# Design review: a nanobody against a Ligilactobacillus saerimneri acetyltransferase

The surface covered by this nanobody was a largely helical face of a GNAT family acetyltransferase from Ligilactobacillus saerimneri. Along it, basic side chains and an exposed tyrosine and leucine lay between loops bearing aspartates. All structures and binding outcomes described here came from computation, not from measurement.

Target sequence: MEMVVNPKLNRSELITFFDSAGWDKENIENLRKGLKKSHVIAAFEEGKLVGLVRAISDYATTAYIQDLLVLPEYEDSQLGADLIRHSVRYFDSLNHIAVLSARADDKTDRFFRYLGFDKEQDIGYGAYVLR

Starting nanobody (VHH, 118 residues): EVQLQESGGGLVQAGGSLRLSCAASGSLNRNYIMGWYRQAPGKQREVVAVINYKGDTFYVDSVKGRFTISRDNAKNTVYLQMNSLKPEDTAVYYCNVRFIRDVDDQEWGKGTLVTVSS

Backbone model:
Amino acid sequence: MEMVVNPKLNRSELITFFDSAGWDKENIENLRKGLKKSHVIAAFEEGKLVGLVRAISDYATTAYIQDLLVLPEYEDSQLGADLIRHSVRYFDSLNHIAVLSARADDKTDRFFRYLGFDKEQDIGYGAYVLR
Amino acid sequence: EVQLQESGGGLVQAGGSLRLSCAASGSLNRNYIMGWYRQAPGKQREVVAVINYKGDTFYVDSVKGRFTISRDNAKNTVYLQMNSLKPEDTAVYYCNVRFIRDVDDQEWGKGTLVTVSS
Repeated sequence: MEMVVNPKLNRSELITFFDSAGWDKENIENLRKGLKKSHVIAAFEEGKLVGLVRAISDYATTAYIQDLLVLPEYEDSQLGADLIRHSVRYFDSLNHIAVLSARADDKTDRFFRYLGFDKEQDIGYGAYVLR
Repeated sequence: EVQLQESGGGLVQAGGSLRLSCAASGSLNRNYIMGWYRQAPGKQREVVAVINYKGDTFYVDSVKGRFTISRDNAKNTVYLQMNSLKPEDTAVYYCNVRFIRDVDDQEWGKGTLVTVSS
């Protein structure tokens, strides 16, 4: 397993990865633009992309982690947690590291909690989303 | 510098129970994640149950409700209580410790075999 920071991922690799992971991304070009402005950690096993996470950050005050995704065969492995830990280390001195998850289920909640994240309301923060 | 010693594995009939222990020697003064992973023949190693320095727990879906992870901070030991065991639980169980911010610093136990006969 190899962790790579800000890898060059072509359009075909990304489409294949998201399809294999069961994510339907209707506008891959917006994702590609977003990745170019993100701190990306990607995991490769024998040259194959098997996991991805990105963070949006000014590298001074806050980091906003999103798009954690692993192939189905890695969902019960260490990979998801390791991707988060590898991303977090680059933001060690910031005021905040936060996640807005696409899922709001109990498994996702426990996943981030055991990695040391708190729900925002438990530490005096509020979260508001405009859709 | 942290070393892990597992115990409690063995052979048990389906529906039975086992309790695994993992004792850490050395310092756990960092924000740790500690717990159990298992590997069945021909399969990838998977998470079973983990607990962090604050007591937050995570379980793989297949063991939720049957297995309980706990810790004794005075002894730097985690325990896995395995109830209602199934043949599918047969695997080598490995203790692991990791640290949230020190991504390269982790330790594995040598593993303990759990065999669940039908």

Residues are numbered sequentially along each chain, without an antibody numbering scheme. In the starting model, the binder's CDR3 ran along the target helix carrying Arg85, His86, Val88 and Arg89. Its CDR2 and Ile33 of CDR1 gathered around target Tyr114, while its framework reached target Asp76, Gln78 and Lys107. Each step made one change to the parent sequence, meaning the best design up to that point, and was compared with it.

## Step 1: D104E

Predicted engagement of the target by the D104E variant was about unchanged. In CDR3, the binder's Asp104 had formed a salt bridge with target Arg89. Glutamate kept the negative charge but, being one methylene longer, only grazed the arginine. The salt bridge therefore seemed to contribute little, as is common for ion pairs exposed to water. The change was not kept.

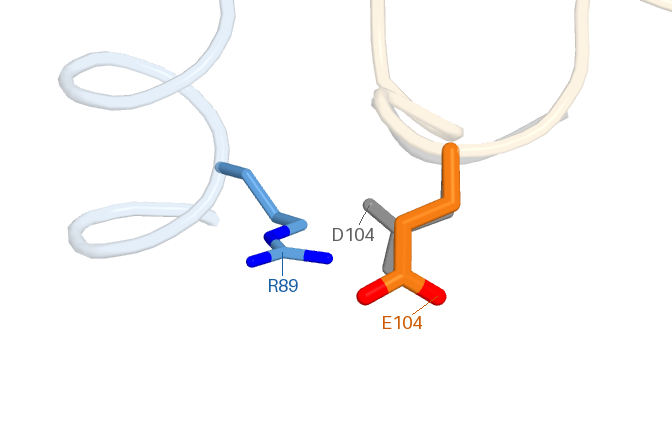
D104E beside target Arg89, with the old side chain in gray, the new one in orange and target residues in blue. Here and below, any dashes link polar atoms that lie close in one sampled model; only those that persist from model to model count as bonds in the text.

## Step 2: I33N

Upon I33N, the complex was predicted to form far less readily. The binder's Ile33, in CDR1, had rested against target Tyr114 and Leu115, and with asparagine the model could not place the nanobody reliably. A polar amide is a poor partner for an aromatic ring and a leucine, because it gives up water without gaining hydrogen bonds in return. This suggested that the patch needed a nonpolar cover, and Ile33 stayed.

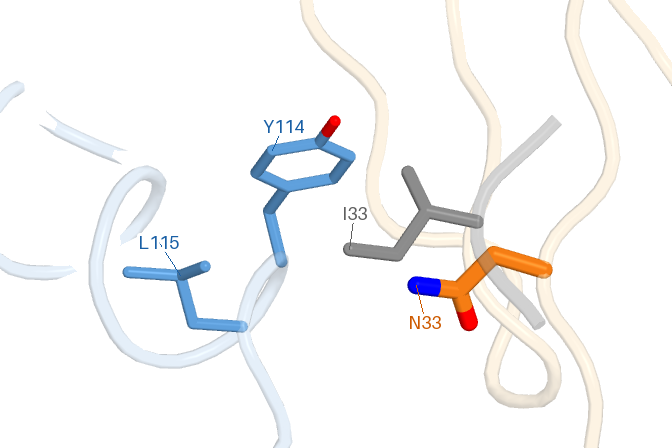
I33N shown with target Tyr114 and Leu115.

## Step 3: R101P

Against the parent sequence, R101P was predicted to make a much poorer binder. Arg101 in the binder's CDR3 had lain against target Val88 and paired with target Asp92. The proline variant had no dependable binding geometry and was dropped. Proline both removes the charged side chain and restricts the backbone, and this step alone could not separate those effects.

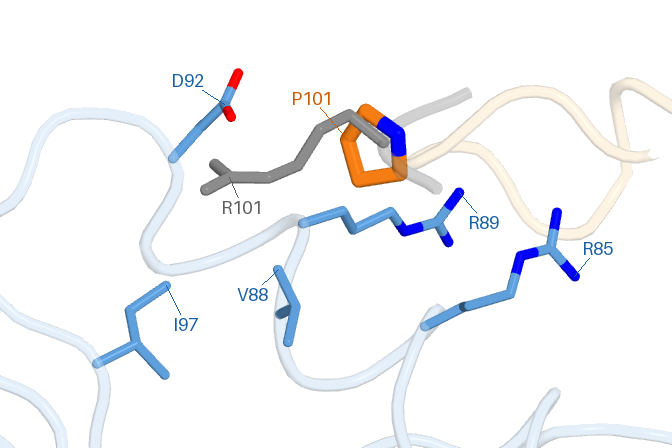
R101P, overlaid on the parent's pose, with target Arg85, Val88, Arg89, Asp92 and Ile97.

## Step 4: R98P

R98P, when placed in the parent sequence, shifted predicted binding sharply for the worse. Near the start of CDR3, the binder's Arg98 had hydrogen-bonded to target Gln78 and formed a salt bridge with target Asp82. It also leaned on target Arg85, despite their shared positive charge. With proline, no trustworthy complex emerged. Besides giving up those contacts, proline lacks a backbone NH and may have distorted the base of the loop. The change was discarded.

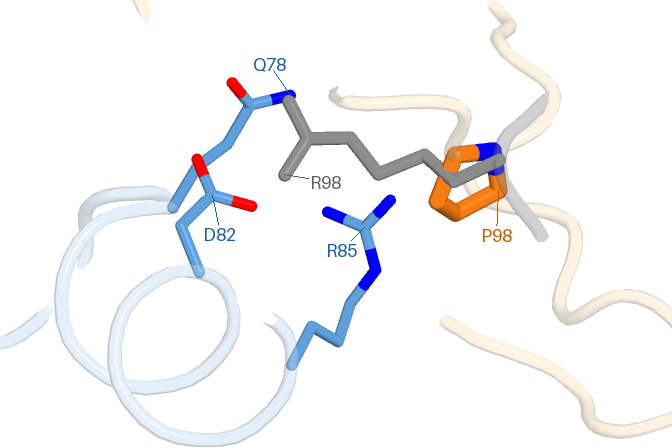
R98P, superimposed on the parent's pose, with target Gln78, Asp82 and Arg85.

## Step 5: R101Y

R101Y had essentially no expected effect on affinity. The binder's Tyr101 lay against target Val88 and Asp92, preserving surface contact but not the arginine's salt bridge. Elsewhere, binder Lys54 gained a hydrogen bond to the backbone of target Gly116, and binder Lys64 was no longer close to the like charge of target Arg110. Either the salt bridge was dispensable or these small adjustments offset its loss. Arg101 remained.

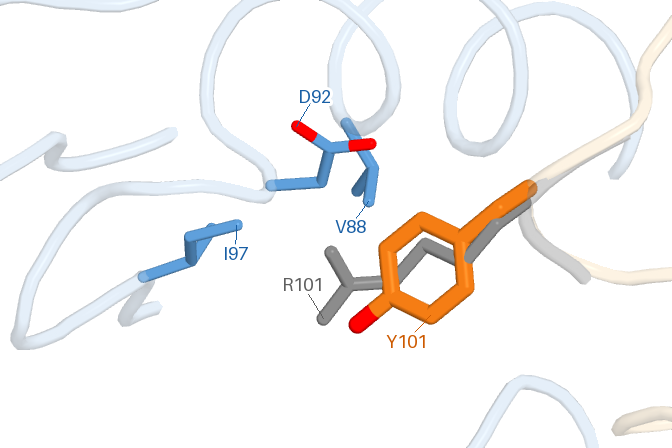
R101Y alongside target Val88, Asp92 and Ile97.

## Step 6: Y53S

With Y53S on the binder, predicted binding fell far below that of the parent sequence. Tyr53 in CDR2 had only brushed target Gly116, and serine made no consistent contact with the target. So faint a contact did not explain so large a loss. The ring may have supported the shape of CDR2, whose neighboring Asn52 and Lys54 engaged the target directly. The tyrosine was retained.

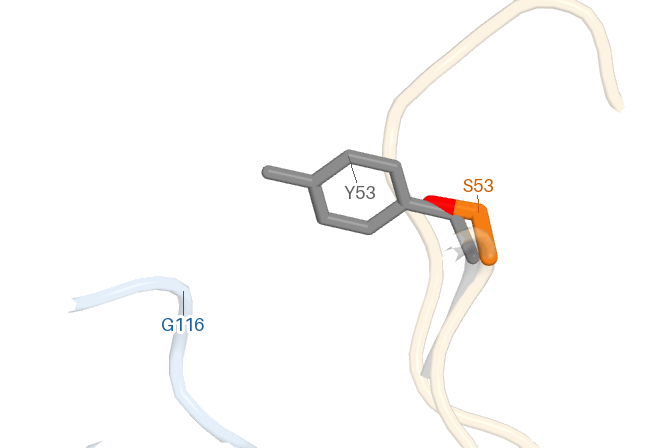
Y53S near target Gly116.

## Step 7: R101S

Modelled engagement of the target by the R101S variant stayed about level, and the change was not adopted. The binder's Ser101 made only glancing contact with target Arg89 and Asp92, giving up both the salt bridge and the contact with target Val88. Since a large aromatic and a small polar residue were both tolerated here, the earlier loss with proline most likely arose from its constraint on the backbone.

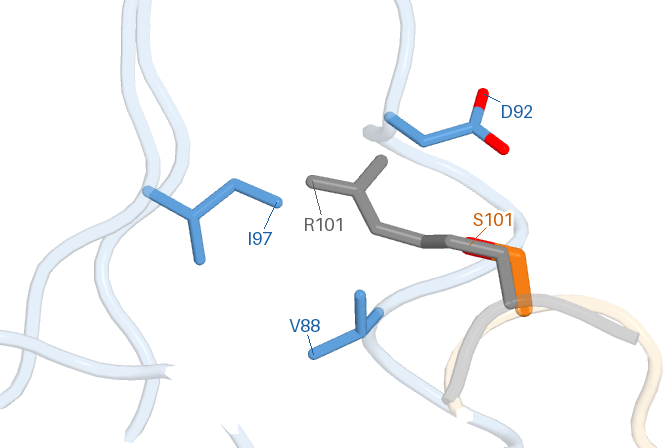
R101S in the vicinity of target Val88, Asp92 and Ile97.

## Step 8: V103N

Upon V103N, the modelled complex formed much less readily. Val103 in the binder's CDR3 had nestled against target Arg85, His86 and Arg89, with its backbone hydrogen-bonded to Arg85. The asparagine variant could not be positioned with any certainty and was set aside. Although these target residues are polar, the arginine stems and the histidine ring offer surfaces that can cradle a small hydrophobic group. An amide probably suited that niche poorly.

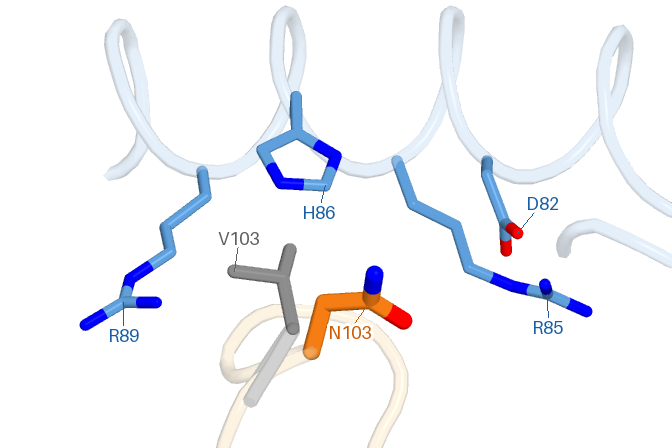
V103N among target Asp82, Arg85, His86 and Arg89.

## Step 9: F99S

Against the parent sequence, F99S was predicted to make a better binder. Position 99, in the binder's CDR3, met the target through a backbone hydrogen bond to Arg85, and this held with either side chain.

The nanobody as a whole shifted, however. Its Val47 gained contact with target Ser77 and Gln78, and its Asp56 with target Tyr114. Binder Glu46 drew away from target Asp76, easing an encounter between negative charges, while binder Ile33 lost contact with target Leu115. The benefit appeared indirect, perhaps because removing a bulky ring let CDR3 settle more comfortably. The F99S variant became the parent sequence.

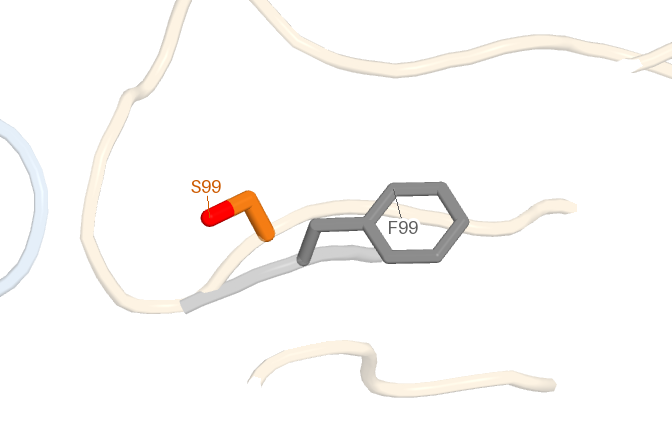
F99S, with no target residue near enough to be drawn.

## Step 10: I100Q

I100Q, when placed in the new parent sequence, shifted predicted binding unfavorably. Ile100 in the binder's CDR3 had been in light contact with target Arg85, Val88, Leu115 and Gly116. Glutamine lay against Leu115 and made hydrogen bonds to Arg85 and the backbone of target Tyr114.

Meanwhile, binder Ser99 lost its backbone hydrogen bond to Arg85, and binder Asn52 no longer rested on Tyr114. The new polar contacts thus seemed to come at the expense of existing ones, in a partly hydrophobic spot. Ile100 was kept.

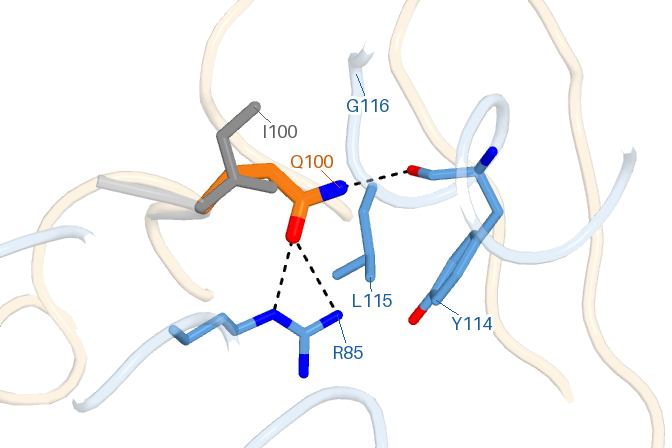
I100Q with target Arg85, Tyr114, Leu115 and Gly116.

## Step 11: V103N

The expected effect of V103N on affinity, now in the Ser99 background, was strongly detrimental. In this parent the binder's Val103 still sat against target Arg85, His86 and Arg89, and asparagine again left the model without a reliable complex. Seeing the same result in both backgrounds strengthened the inference that this niche disfavored a polar amide. The change was again rejected.

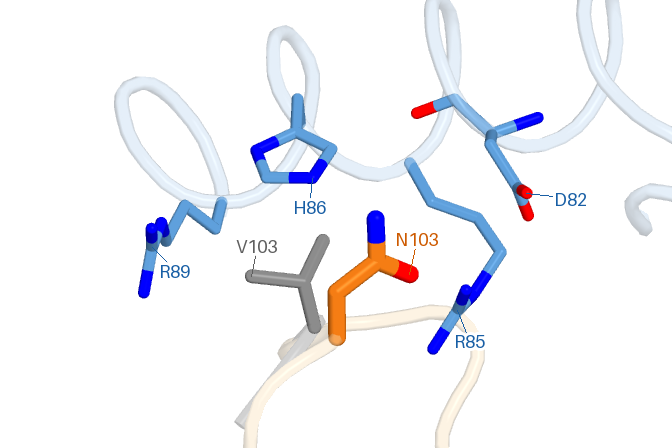
V103N, laid over the parent's pose, with target Asp82, Arg85, His86 and Arg89.

## Step 12: D104W

With D104W on the binder, predicted binding dropped steeply relative to the parent sequence. Tryptophan replaced the salt bridge to target Arg89 with nonionic contact, and the neighboring binder Val103 lost its own contact with that arginine. Glutamate had given up the same salt bridge at no apparent cost, so its loss alone was an unlikely cause. More plausibly, the large indole disturbed Val103, or removing the negative charge beside a basic helix mattered. Asp104 stayed.

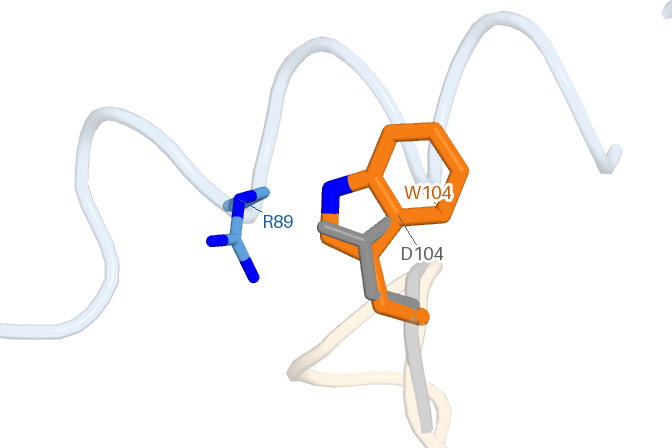
D104W next to target Arg89.

## Step 13: V50Y

Predicted engagement of the target by the V50Y variant weakened. The binder's Val50, in CDR2, had touched target Tyr114, and tyrosine did so too. Around it, binder Phe58 gained contact with Tyr114 and lost contact with target Asp76, while binder Ile100 closed on target Leu115. These contacts gave no clear reason for the decline, though a large ring may have crowded a space that valine already filled adequately. The change was not carried forward.

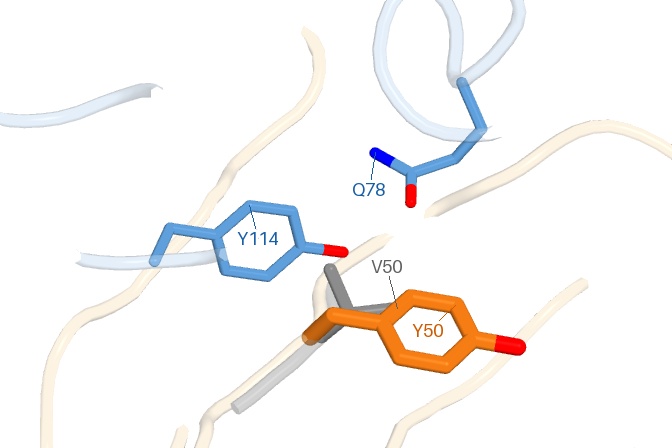
V50Y with target Gln78 and Tyr114.

## Step 14: V103L

Upon V103L, the complex was expected to form far less readily. Leucine preserved the hydrophobic character of the binder's Val103, yet the model found no convincing placement against the target. Taken with the asparagine results, this suggested that the niche among target Arg85, His86 and Arg89 selected for shape. Valine is compact and branches at its first side-chain carbon, whereas leucine and asparagine both branch farther out. Valine remained in place.

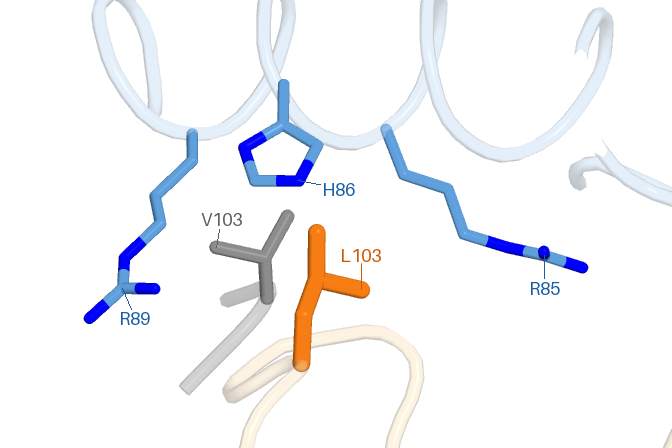
V103L beside target Arg85, His86 and Arg89.

## Step 15: Y59K

Against the parent sequence, Y59K was predicted to leave binding about the same. Tyr59, at the end of the binder's CDR2, had only skimmed target Asp76, as did the lysine. Despite the complementary charge, no salt bridge appeared, presumably because the position was too peripheral. The parent sequence stood.

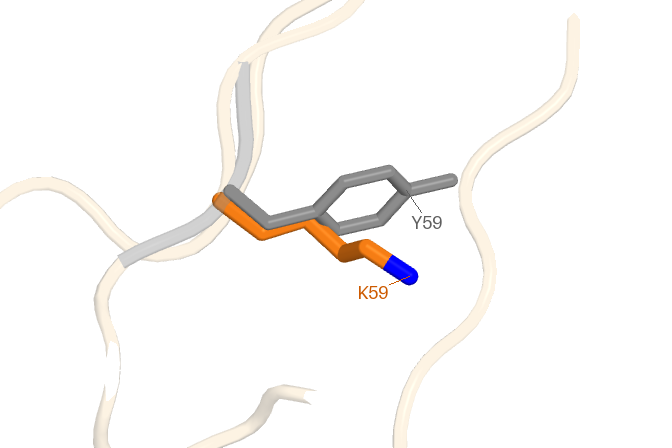
Y59K, which has no target residue close enough to be shown.

## Step 16: S99Y

S99Y, when placed in the parent sequence, lowered predicted binding and was not kept. The binder's Tyr99 retained the backbone hydrogen bond to target Arg85, but the nanobody moved back toward its starting arrangement. Binder Glu46 again approached the like charge of target Asp76. Binder Val47 regained a backbone hydrogen bond with Asp76 while leaving target Ser77 and Gln78, and binder Phe58 lost contact with Asp76. Both phenylalanine and tyrosine had now fared worse than serine, consistent with an indirect cost of aromatic bulk here.

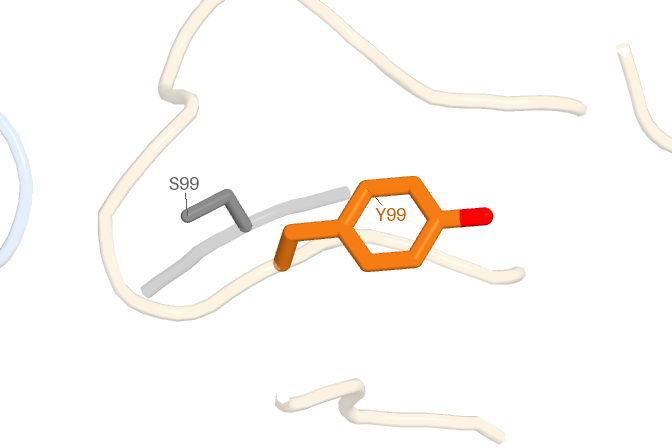
S99Y, with no target residue within drawing range.

## Step 17: R98F

The expected effect of R98F on affinity was beneficial. In the parent sequence, the binder's Arg98 had paired with target Asp82 while pressing against the like-charged target Arg85. Phenylalanine gave up the salt bridge, removed that repulsion, and lay against both Arg85 and target Leu115. An aromatic ring can sit well against an arginine and a leucine, which plausibly outweighed the lost ion pair. It also implied that proline's cost here had not come simply from removing the charge.

The pose shifted again. Binder Ile33 recovered its contact with Leu115, and binder Tyr37 gained a hydrogen bond to target Gln78. The contacts that binder Val47 and Asp56 had acquired with F99S were lost, and binder Glu46 returned near target Asp76, so that repulsion was apparently tolerable. The change was kept.

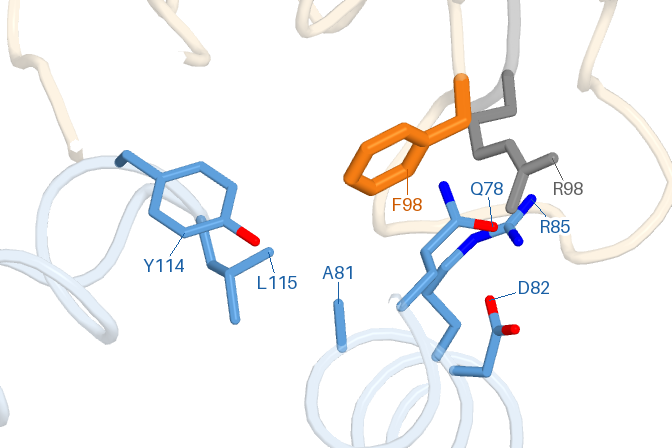
R98F surrounded by target Gln78, Ala81, Asp82, Arg85, Tyr114 and Leu115.

## The resulting design

The best design overall carried F99S and R98F. It was predicted to bind better than the starting nanobody, and its interface was modelled with confidence.

Final sequence: EVQLQESGGGLVQAGGSLRLSCAASGSLNRNYIMGWYRQAPGKQREVVAVINYKGDTFYVDSVKGRFTISRDNAKNTVYLQMNSLKPEDTAVYYCNVFSIRDVDDQEWGKGTLVTVSS

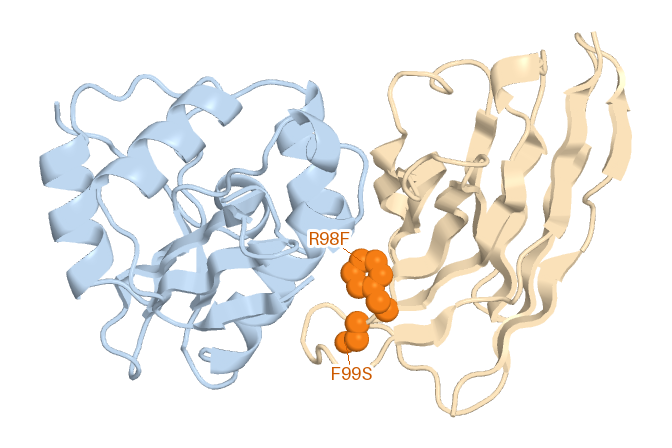
The final complex, with the target in pale blue, the binder in pale orange and the side chains changed from the start as orange spheres.

## What this target wants from a binder

The predictions favored nonpolar contact around target Tyr114 and Leu115, supplied by binder Ile33, Val50, Phe98 and Ile100. Polar amides at 33 and 100 were unfavorable, as was tyrosine at 50. Along the target's Arg85 helix, they favored an uncharged aromatic at binder position 98, a small residue at 99, and valine at 103, where neither asparagine nor leucine could substitute. Binder Tyr53 was also worth preserving, although it made little direct contact.

The final model also included hydrogen bonds from the CDR3 backbone to target Arg85, and from binder Tyr37, Asn96 and Gln106 to target Gln78. Binder Asn52 bonded to the target backbone at Arg113 and Tyr114, and binder Phe58 covered target Lys107, Arg110, Phe111 and Tyr114. These interactions were not probed individually.

The salt bridges that were probed seemed to matter less than fit. Binder position 101 accepted tyrosine or serine, 104 accepted either acidic residue, and the peripheral 59 accepted lysine. The predictions argued against proline at 98 or 101, aromatic rings at 99, and tryptophan at 104.